A tyrosine sits in a loop of our target, with leucines from a helix and a strand lying nearby. That partly polar, partly greasy patch is the site we are looking at. It belongs to a DUF1033 family protein from an unclassified Enterococcus, and our binder is a nanobody of 113 residues.

Here is the target: MMYQVIEMYGDNEPWWFFEGWKDDIIDSHQFNNLADALLFYNRKLLELKSTHEIHKEHVGYLNAFWDHDDDRWCEECEDFLQQYFGLLLLKDGQVINLISNDNAPGLIANSKKYRCCKINYENNAQ

And here is the starting nanobody: QVQLVESGGGLVQPGRSLRLSCAASGYSFSFLYMAWYRQAPGKQRELVASILLDGSTEYADSVKGRFTISRDNGKNTVYLQMNSLKPEDTAVYYCNVDLSDYWGQGTQVTVSS

This is the structural model for those sequences.
């Protein structure tokens, strides 16, 4: 049983998991047991909450942090894209199922489509 | 921010039972790890029981067979059923989620004749 605490930075909140999402990983730590993973995760969570203006949590130990002035110009979108830091806790490479220990799909699954910059990204369109 | 509210403590005679509850608020999802700790005057806080989201449990040796931890994931609530209470169980009982630094006020349990 393996737990990972992952930090990300890029164009997307960590819960979308678009194809190529691992390119946004900036740090990753592996743990053999839950207690060590949770202690590390909690330390990072506190650190990120204290250093960023905005924090949003998503079910499954998925977190986004951002600052209003942290954006990048996207030529494709002809607009600025908000940049996001992410913090994730994964079990055996998967998002933790908070409904009944993997008996049902617990989170939105991206069907391998790339996120269009700003259009319909929440609905897996484009 | 997580807020934890413990309840169900009281004064009871040895051999009696109590059931503690802890409601966790501030999140809309279930926690991976929930636990009960206790602290007697002048002593360090100690783990009493823990329960994972998959239902697996751990107990301190001093309470095995007498205490039962359970959880209601829909309510983000953890329970501690305490049977066959002894004077040595006297303490303030606190719940914890995900091994975090958040603590509530606790609930006093006093076992005395």
């Amino acid at each position: 049983m393996m737990y990972q605490v992952i930090e990300m930075y890029g164009d997307n909140e960590p819960w979308w998991f678009f194809e190529g999402w691992k390119d946004d990983i900036i740090d990753s730590h592996q743990f053999n047991n839950l207690a060590d993973a949770l202690l590390f995760y909690n330390r990072k969570l506190l650190e990120l909450k204290s250093t960023h203006e905005i924090h949003k949590e998503h079910v499954g130990y998925l977190n986004a942090f951002w600052d209003h002035d942290d954006d990048r110009w996207c030529e494709e979108c002809e607009d600025f894209l908000q940049q996001y830091f992410g913090l994730l806790l994964l079990k055996d490479g998967q998002v933790i199922n908070l409904i009944s220990n993997d008996n049902a799909p617990g989170l939105i699954a991206n069907s391998k489509k790339y996120r269009c910059c700003k259009i319909n990204y929440e609905n897996n369109a484009q | 921010q997580v807020q934890l509210v413990e309840s169900g403590g009281g004064l009871v005679q040895p051999g009696r039972s109590l059931r503690l509850s802890c409601a966790a608020s501030g999140y809309s999802f279930s926690f991976l790890y929930m636990a009960w700790y206790r602290q007697a005057p002048g002593k360090q806080r100690e783990l009493v029981a823990s329960i994972l989201l998959d239902g697996s449990t751990e107990y301190a040796d001093s309470v095995k067979g007498r205490f039962t931890i359970s959880r209601d994931n829909g309510k983000n609530t953890v329970y501690l059923q305490m049977n066959s209470l002894k004077p040595e169980d006297t303490a303030v009982y606190y719940c914890n989620v995900d091994l975090s630094d958040y603590w509530g006020q606790g609930t006093q349990v006093t076992v005395s004749s």

Every structure and binding effect I describe is computed, not measured. I number each chain sequentially, without an antibody scheme.

The tyrosine is the target's Tyr61. At the start, the binder meets it with Leu32 from CDR1 and Asp98 from CDR3. The binder's Tyr33, Leu52 and Leu99 lie against the target's helix, while its Phe29 and Leu53 reach the target's Leu98. Each replacement is made on the best design so far and judged against it.

We begin in CDR2, where the D54N change is predicted to hurt binding. Neither the aspartate nor the asparagine holds a lasting contact with the target, so the contacts offer no explanation. The side chains are nearly the same shape, which suggests that the negative charge matters. We keep Asp54.

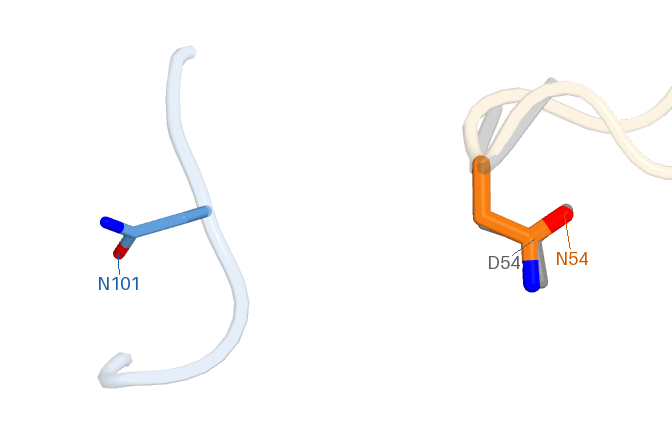
Here is D54N with the target's Asn101, the old side chain in gray, the new one in orange and the target in blue. In every panel, a dashed line is a polar contact in that particular model; the text follows the consensus of the predictions, so the two can differ.

Predicted affinity for the L32S variant, in CDR1, goes down sharply. Leu32 nestles among the target's Leu34, Tyr61 and Ile96 and makes a backbone hydrogen bond to Tyr61. With serine, the binder has no reliable placement. Serine still has the backbone for that bond, so I infer that what it lacks is the hydrophobic bulk to fill this space.

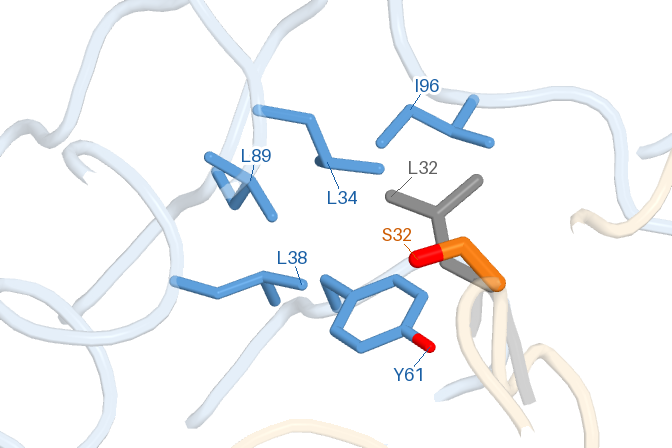
L32S is laid onto the earlier pose, with the target's Leu34, Leu38, Tyr61, Leu89 and Ile96.

After D98L, in CDR3, the binder likely binds far more loosely. Asp98 rests against the target's Leu38 and Tyr61, hydrogen-bonds to that tyrosine, and makes a backbone hydrogen bond to the target's Asn42. The leucine variant yields no convincing complex. Leucine branches much as aspartate does, but its side chain cannot accept a hydrogen bond, which is probably part of the problem.

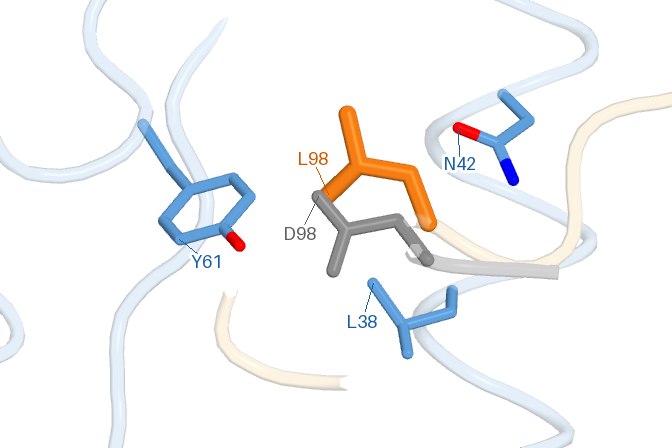
D98L is overlaid on the earlier pose, beside the target's Leu38, Asn42 and Tyr61.

Back in CDR1, I'd call F31D a heavy loser for predicted binding. Phe31 only grazes the target's Tyr61, yet with aspartate there the binder's position becomes uncertain. So light a contact hardly explains so large a loss. The ring may instead support the shape of CDR1, right next to Leu32.

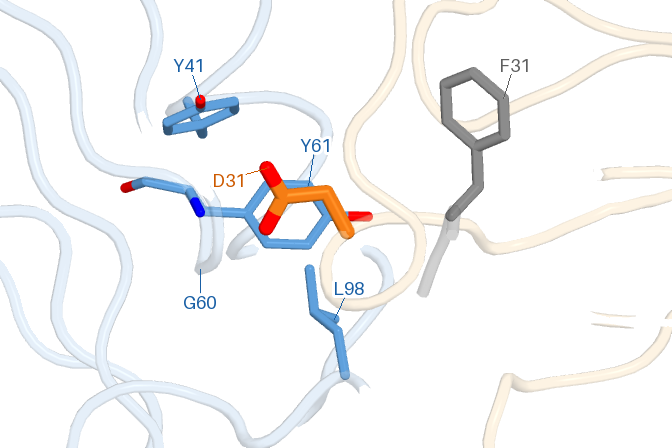
F31D appears with the target's Tyr41, Gly60, Tyr61 and Leu98.

Relative to the best design so far, F29G strengthens the modelled association with the target. In CDR1, Phe29 leans on the target's Val59 and Leu98, whereas glycine scarcely brushes them. We have given up contact and gained by it, so packing alone is no explanation. Perhaps the ring is an awkward fit, or glycine lets the loop bend more comfortably. We carry Gly29 forward.

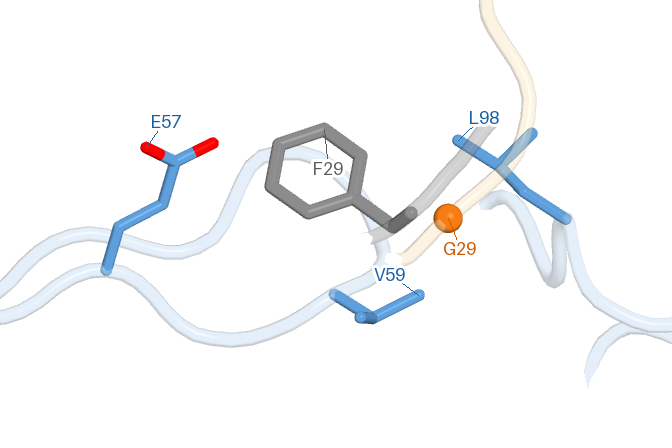
F29G is shown with the target's Glu57, Val59 and Leu98.

The computed verdict on L99G, in CDR3, is greatly reduced binding. The binder's Leu99 covers Ala35, Leu38 and Leu39 on the target's helix and makes a backbone hydrogen bond to Asn42. With glycine, no dependable arrangement emerges. Removing the side chain presumably uncovers that hydrophobic face, and it may loosen CDR3 as well.

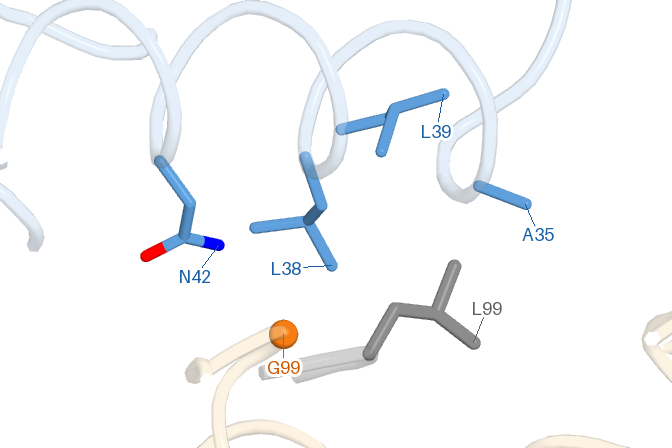
L99G is shown against the target's Ala35, Leu38, Leu39 and Asn42.

The D54I change, in CDR2, hurts predicted binding badly. Asp54 still has no settled partner on the target, but the isoleucine variant cannot be placed with any confidence. Like asparagine, isoleucine removes the charge. It also branches close to the backbone, which may suit this loop poorly.

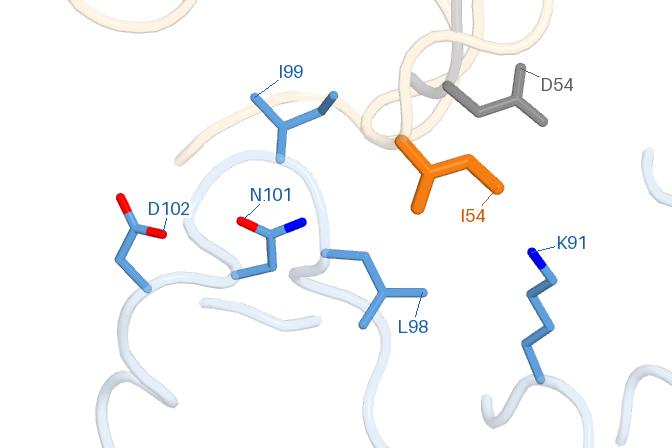
D54I appears with the target's Lys91, Leu98, Ile99, Asn101 and Asp102.

Predicted affinity for the L99A variant falls steeply. Where leucine spans the target's Ala35, Leu38 and Leu39, alanine offers just a methyl group, and again there is no trustworthy complex. Alanine is much less flexible than glycine, so their shared result points to missing bulk more than to a floppy CDR3.

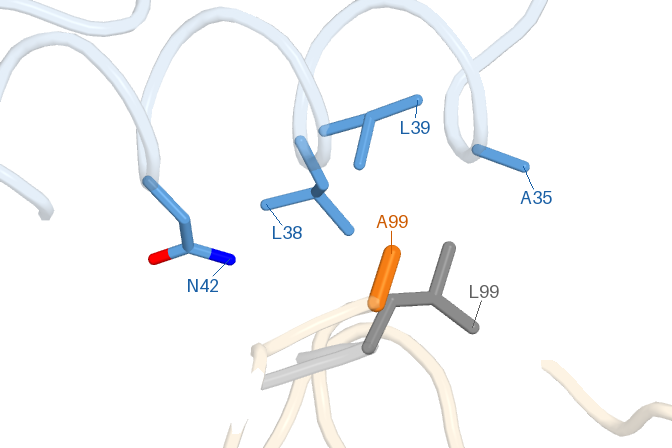
L99A is drawn beside the target's Ala35, Leu38, Leu39 and Asn42.

After D54Y, the binder is expected to bind much more loosely. Unlike the aspartate, this tyrosine does find partners, lying against the target's Leu45, Lys49, His55 and Glu57 with a backbone hydrogen bond to Glu57. But the binder now sits in a different pose, so these contacts are not simply additions to the old interface. A residue can look well engaged in a complex that is less favorable overall.

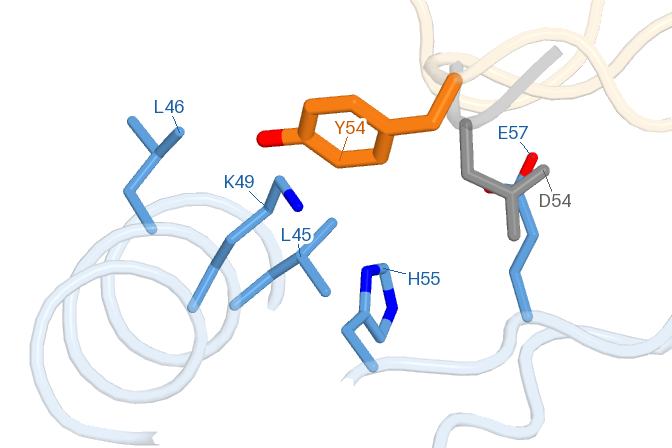
D54Y is shown with the old binder laid onto the new pose, by the target's Leu45, Leu46, Lys49, His55 and Glu57.

I'd call L52F, also in CDR2, a loser for predicted binding. Leucine and phenylalanine both rest on the target's Leu34, so the larger side chain reaches nothing new. The contacts leave the loss unexplained, though a flat, rigid ring may fit here less well than a branched chain.

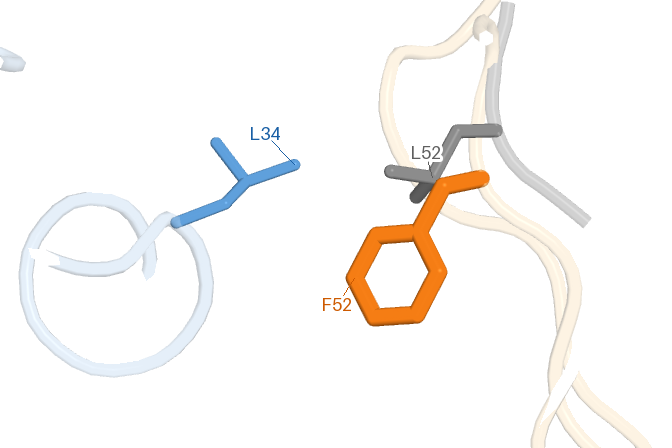
L52F is drawn with the target's Leu34.

Compared with the best design so far, L53P weakens the computed association. Proline keeps this CDR2 position against the target's Leu98, and the binder's Leu32 now reaches that residue too. However, the binder's Leu52 comes away from the target's Leu34. Proline restricts the backbone, and I suspect it pulls its neighbor out of place.

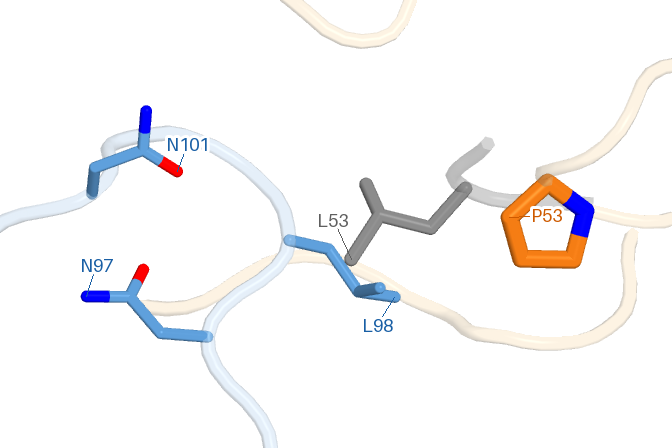
L53P appears alongside the target's Asn97, Leu98 and Asn101.

The verdict on S30T, in CDR1, is essentially unchanged binding in the prediction. Ser30 touches the target's Leu98 and hydrogen-bonds to its backbone, while threonine keeps the touch and drops the bond. Either that bond is worth little in this pose, or the added methyl group compensates. With nothing gained, Ser30 stays.

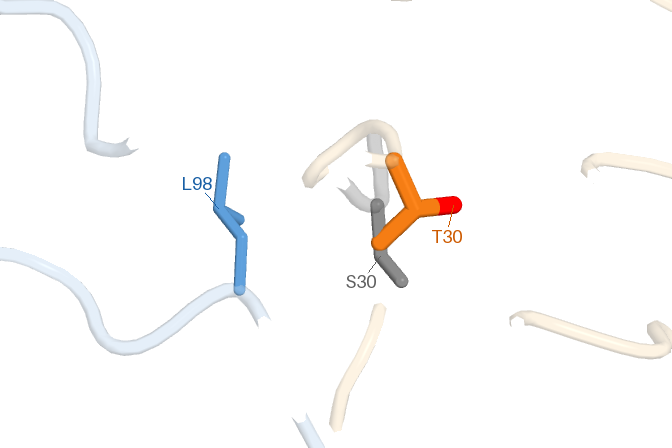
S30T is shown next to the target's Leu98.

The L99Y change is about neutral for predicted binding. Tyrosine covers the target's Ala35, Leu38 and Leu39 as leucine does, although the backbone hydrogen bond to Asn42 goes and the binder's Tyr33 leaves the target's Leu38. Set beside glycine and alanine, this suggests that the helix needs a sizeable side chain and is fairly tolerant of its shape. We stay with Leu99.

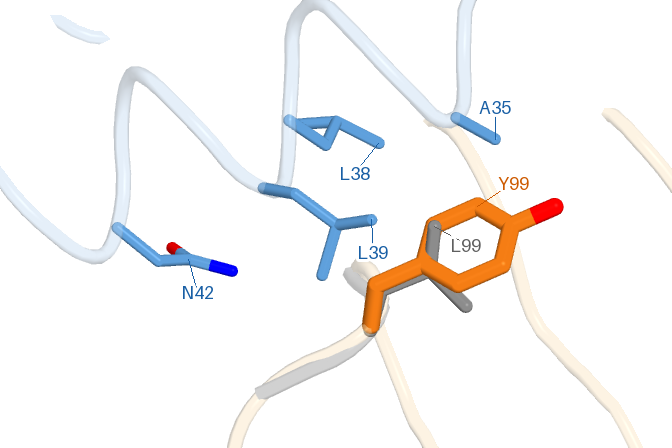
L99Y is seen with the target's Ala35, Leu38, Leu39 and Asn42.

Predicted affinity for the D98E variant goes down a long way. Aspartate fits against the target's Leu38 and Tyr61, bonding to Tyr61 and Asn42, whereas glutamate leaves the binder without a well-defined pose. The charge is the same and the side chain is just one methylene longer, so reach and geometry seem to matter a great deal here.

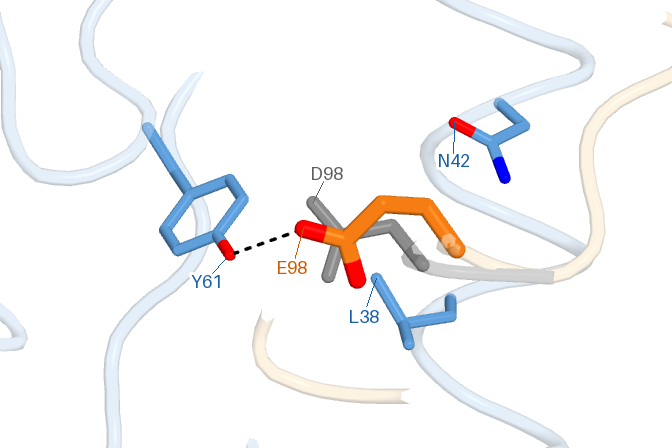
D98E is drawn with the target's Leu38, Asn42 and Tyr61.

After Y27F, in CDR1, the binder likely binds much tighter. Tyr27 lies against the target's Leu98, but without the hydroxyl the pose shifts, and Phe27 settles on the target's Glu57, Gly60 and Tyr61. Next door, the binder's Ser28 gains backbone and side-chain hydrogen bonds to the target's Glu57 and also bonds to the backbone of Val59.

There is a price: the binder's Leu53 leaves the target's Leu98, and the binder's Leu99 loses both Leu39 and its backbone bond to Asn42. My reading is that the less polar ring tucks more readily against the target's loop, bringing Ser28 into range, and that this outweighs the losses. We carry Phe27 forward along with Gly29.

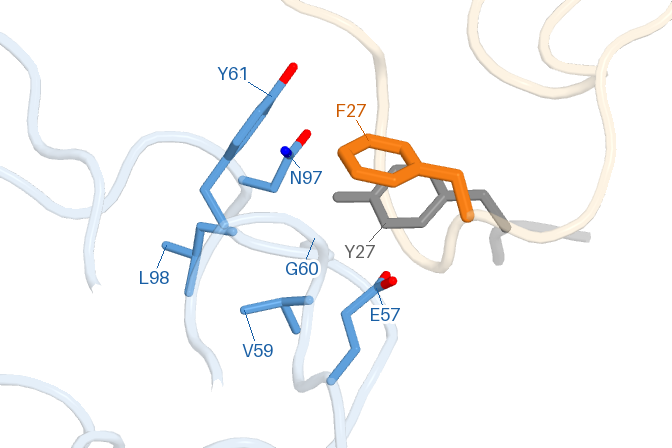
Y27F is shown among the target's Glu57, Val59, Gly60, Tyr61, Asn97 and Leu98.

I'd call D98N a loser for modelled binding. Asparagine keeps the hydrogen bonds to the target's Asn42 and Tyr61 and still touches Leu38, but it no longer presses against Tyr61, and the binder's Tyr33 loses Leu38. In return, the binder's Ser30 gains a backbone bond to Tyr61, and its Leu99 recovers Leu39 and Asn42. That is evidently not enough. Together with leucine and glutamate, this suggests that the position needs both aspartate's length and its charge.

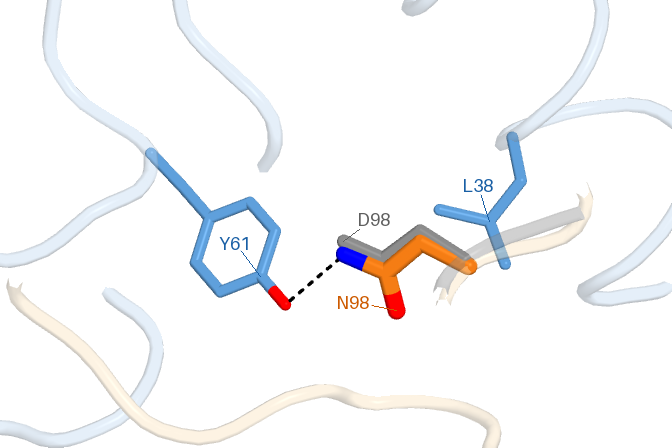
D98N appears with the target's Leu38 and Tyr61.

Relative to the best design so far, D54H greatly weakens the predicted association. In the current pose, Asp54 just reaches the target's Lys91, while histidine has no persistent contact. Over in CDR1, Phe27 loses the target's Gly60, and Ser28 loses its bonds to the backbone of Val59 and Gly60. Every replacement we have seen here removes a negative charge, so a loose attraction to the lysine is plausible, although an effect on the shape of CDR2 would fit too.

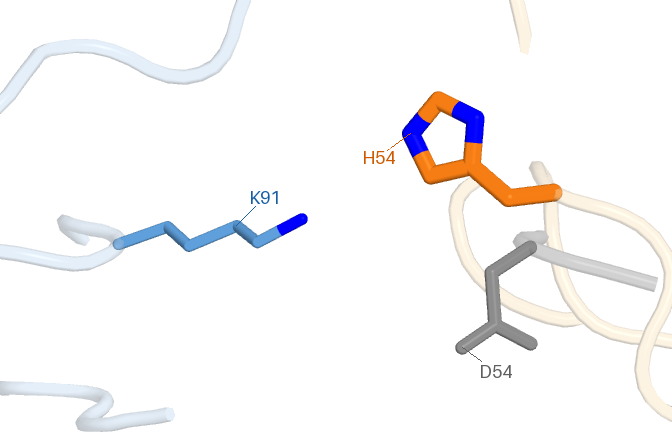
D54H is drawn with the target's Lys91.

The computed verdict on F31I is much reduced binding. Isoleucine skims the target's Tyr61 as phenylalanine does, and the differences turn up elsewhere in CDR1. Phe27 comes off the target's Gly60 and Tyr61, and Ser28 loses its backbone bond to Glu57. Since neither aspartate nor a hydrophobic isoleucine can stand in, I infer that the aromatic ring helps organize the loop.

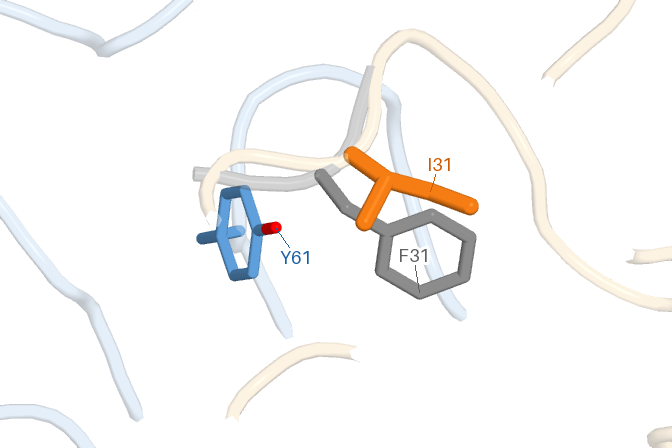
F31I is shown beside the target's Tyr61.

The S30W change hurts predicted binding severely. In this pose Ser30 makes a backbone hydrogen bond to the target's Asn97, which tryptophan trades for contact with the target's Ile99. The binder's own Leu99 regains Leu39 and Asn42 on the helix, but Phe27 loses the target's Gly60, and Ser28 loses its bonds to Glu57. Threonine is tolerated in the earlier pose, so the likely trouble is a bulky ring pushing CDR1 out of position.

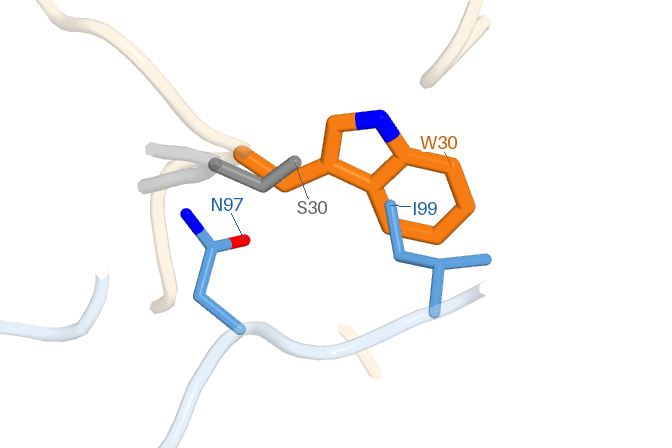
S30W appears with the target's Asn97 and Ile99.

The best design overall, then, carries F29G and Y27F. It is predicted to bind far better than the starting nanobody, and its interface is modelled with confidence.

Here is its sequence: QVQLVESGGGLVQPGRSLRLSCAASGFSGSFLYMAWYRQAPGKQRELVASILLDGSTEYADSVKGRFTISRDNGKNTVYLQMNSLKPEDTAVYYCNVDLSDYWGQGTQVTVSS

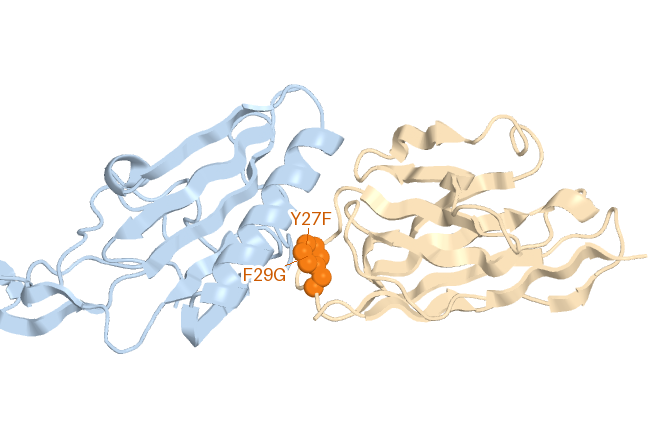
This is the whole final complex, with the target in pale blue, the binder in pale orange, and the Y27F and F29G positions as orange spheres.

So what does this target want from a binder? The predictions favor an interface built around its Tyr61. In CDR1, that means a hydrophobic Leu32 among the target's Leu34, Tyr61, Leu89 and Ile96, and a phenylalanine at position 27 against Glu57, Gly60 and Tyr61. Between them they favor small residues: Ser28 to hydrogen-bond with the target's Glu57 and the backbone of Val59 and Gly60, glycine at 29, and serine at 30 with its backbone bond to Asn97.

In CDR3, they favor a short, negatively charged Asp98 bonding to the target's Tyr61 and Asn42, and a substantial side chain at 99 to cover the helix, with tyrosine matching leucine in the earlier pose. The binder's Tyr33 and Leu52 complete that cover, on the target's Leu38 and Leu34 respectively.

They argue against shrinking the binder's Leu32 or Leu99, altering the length or charge of Asp98, putting large rings at 30 or 52, or putting proline at 53. And they favor keeping Phe31 and Asp54, which hardly touch the target, yet lose predicted affinity with every replacement tried.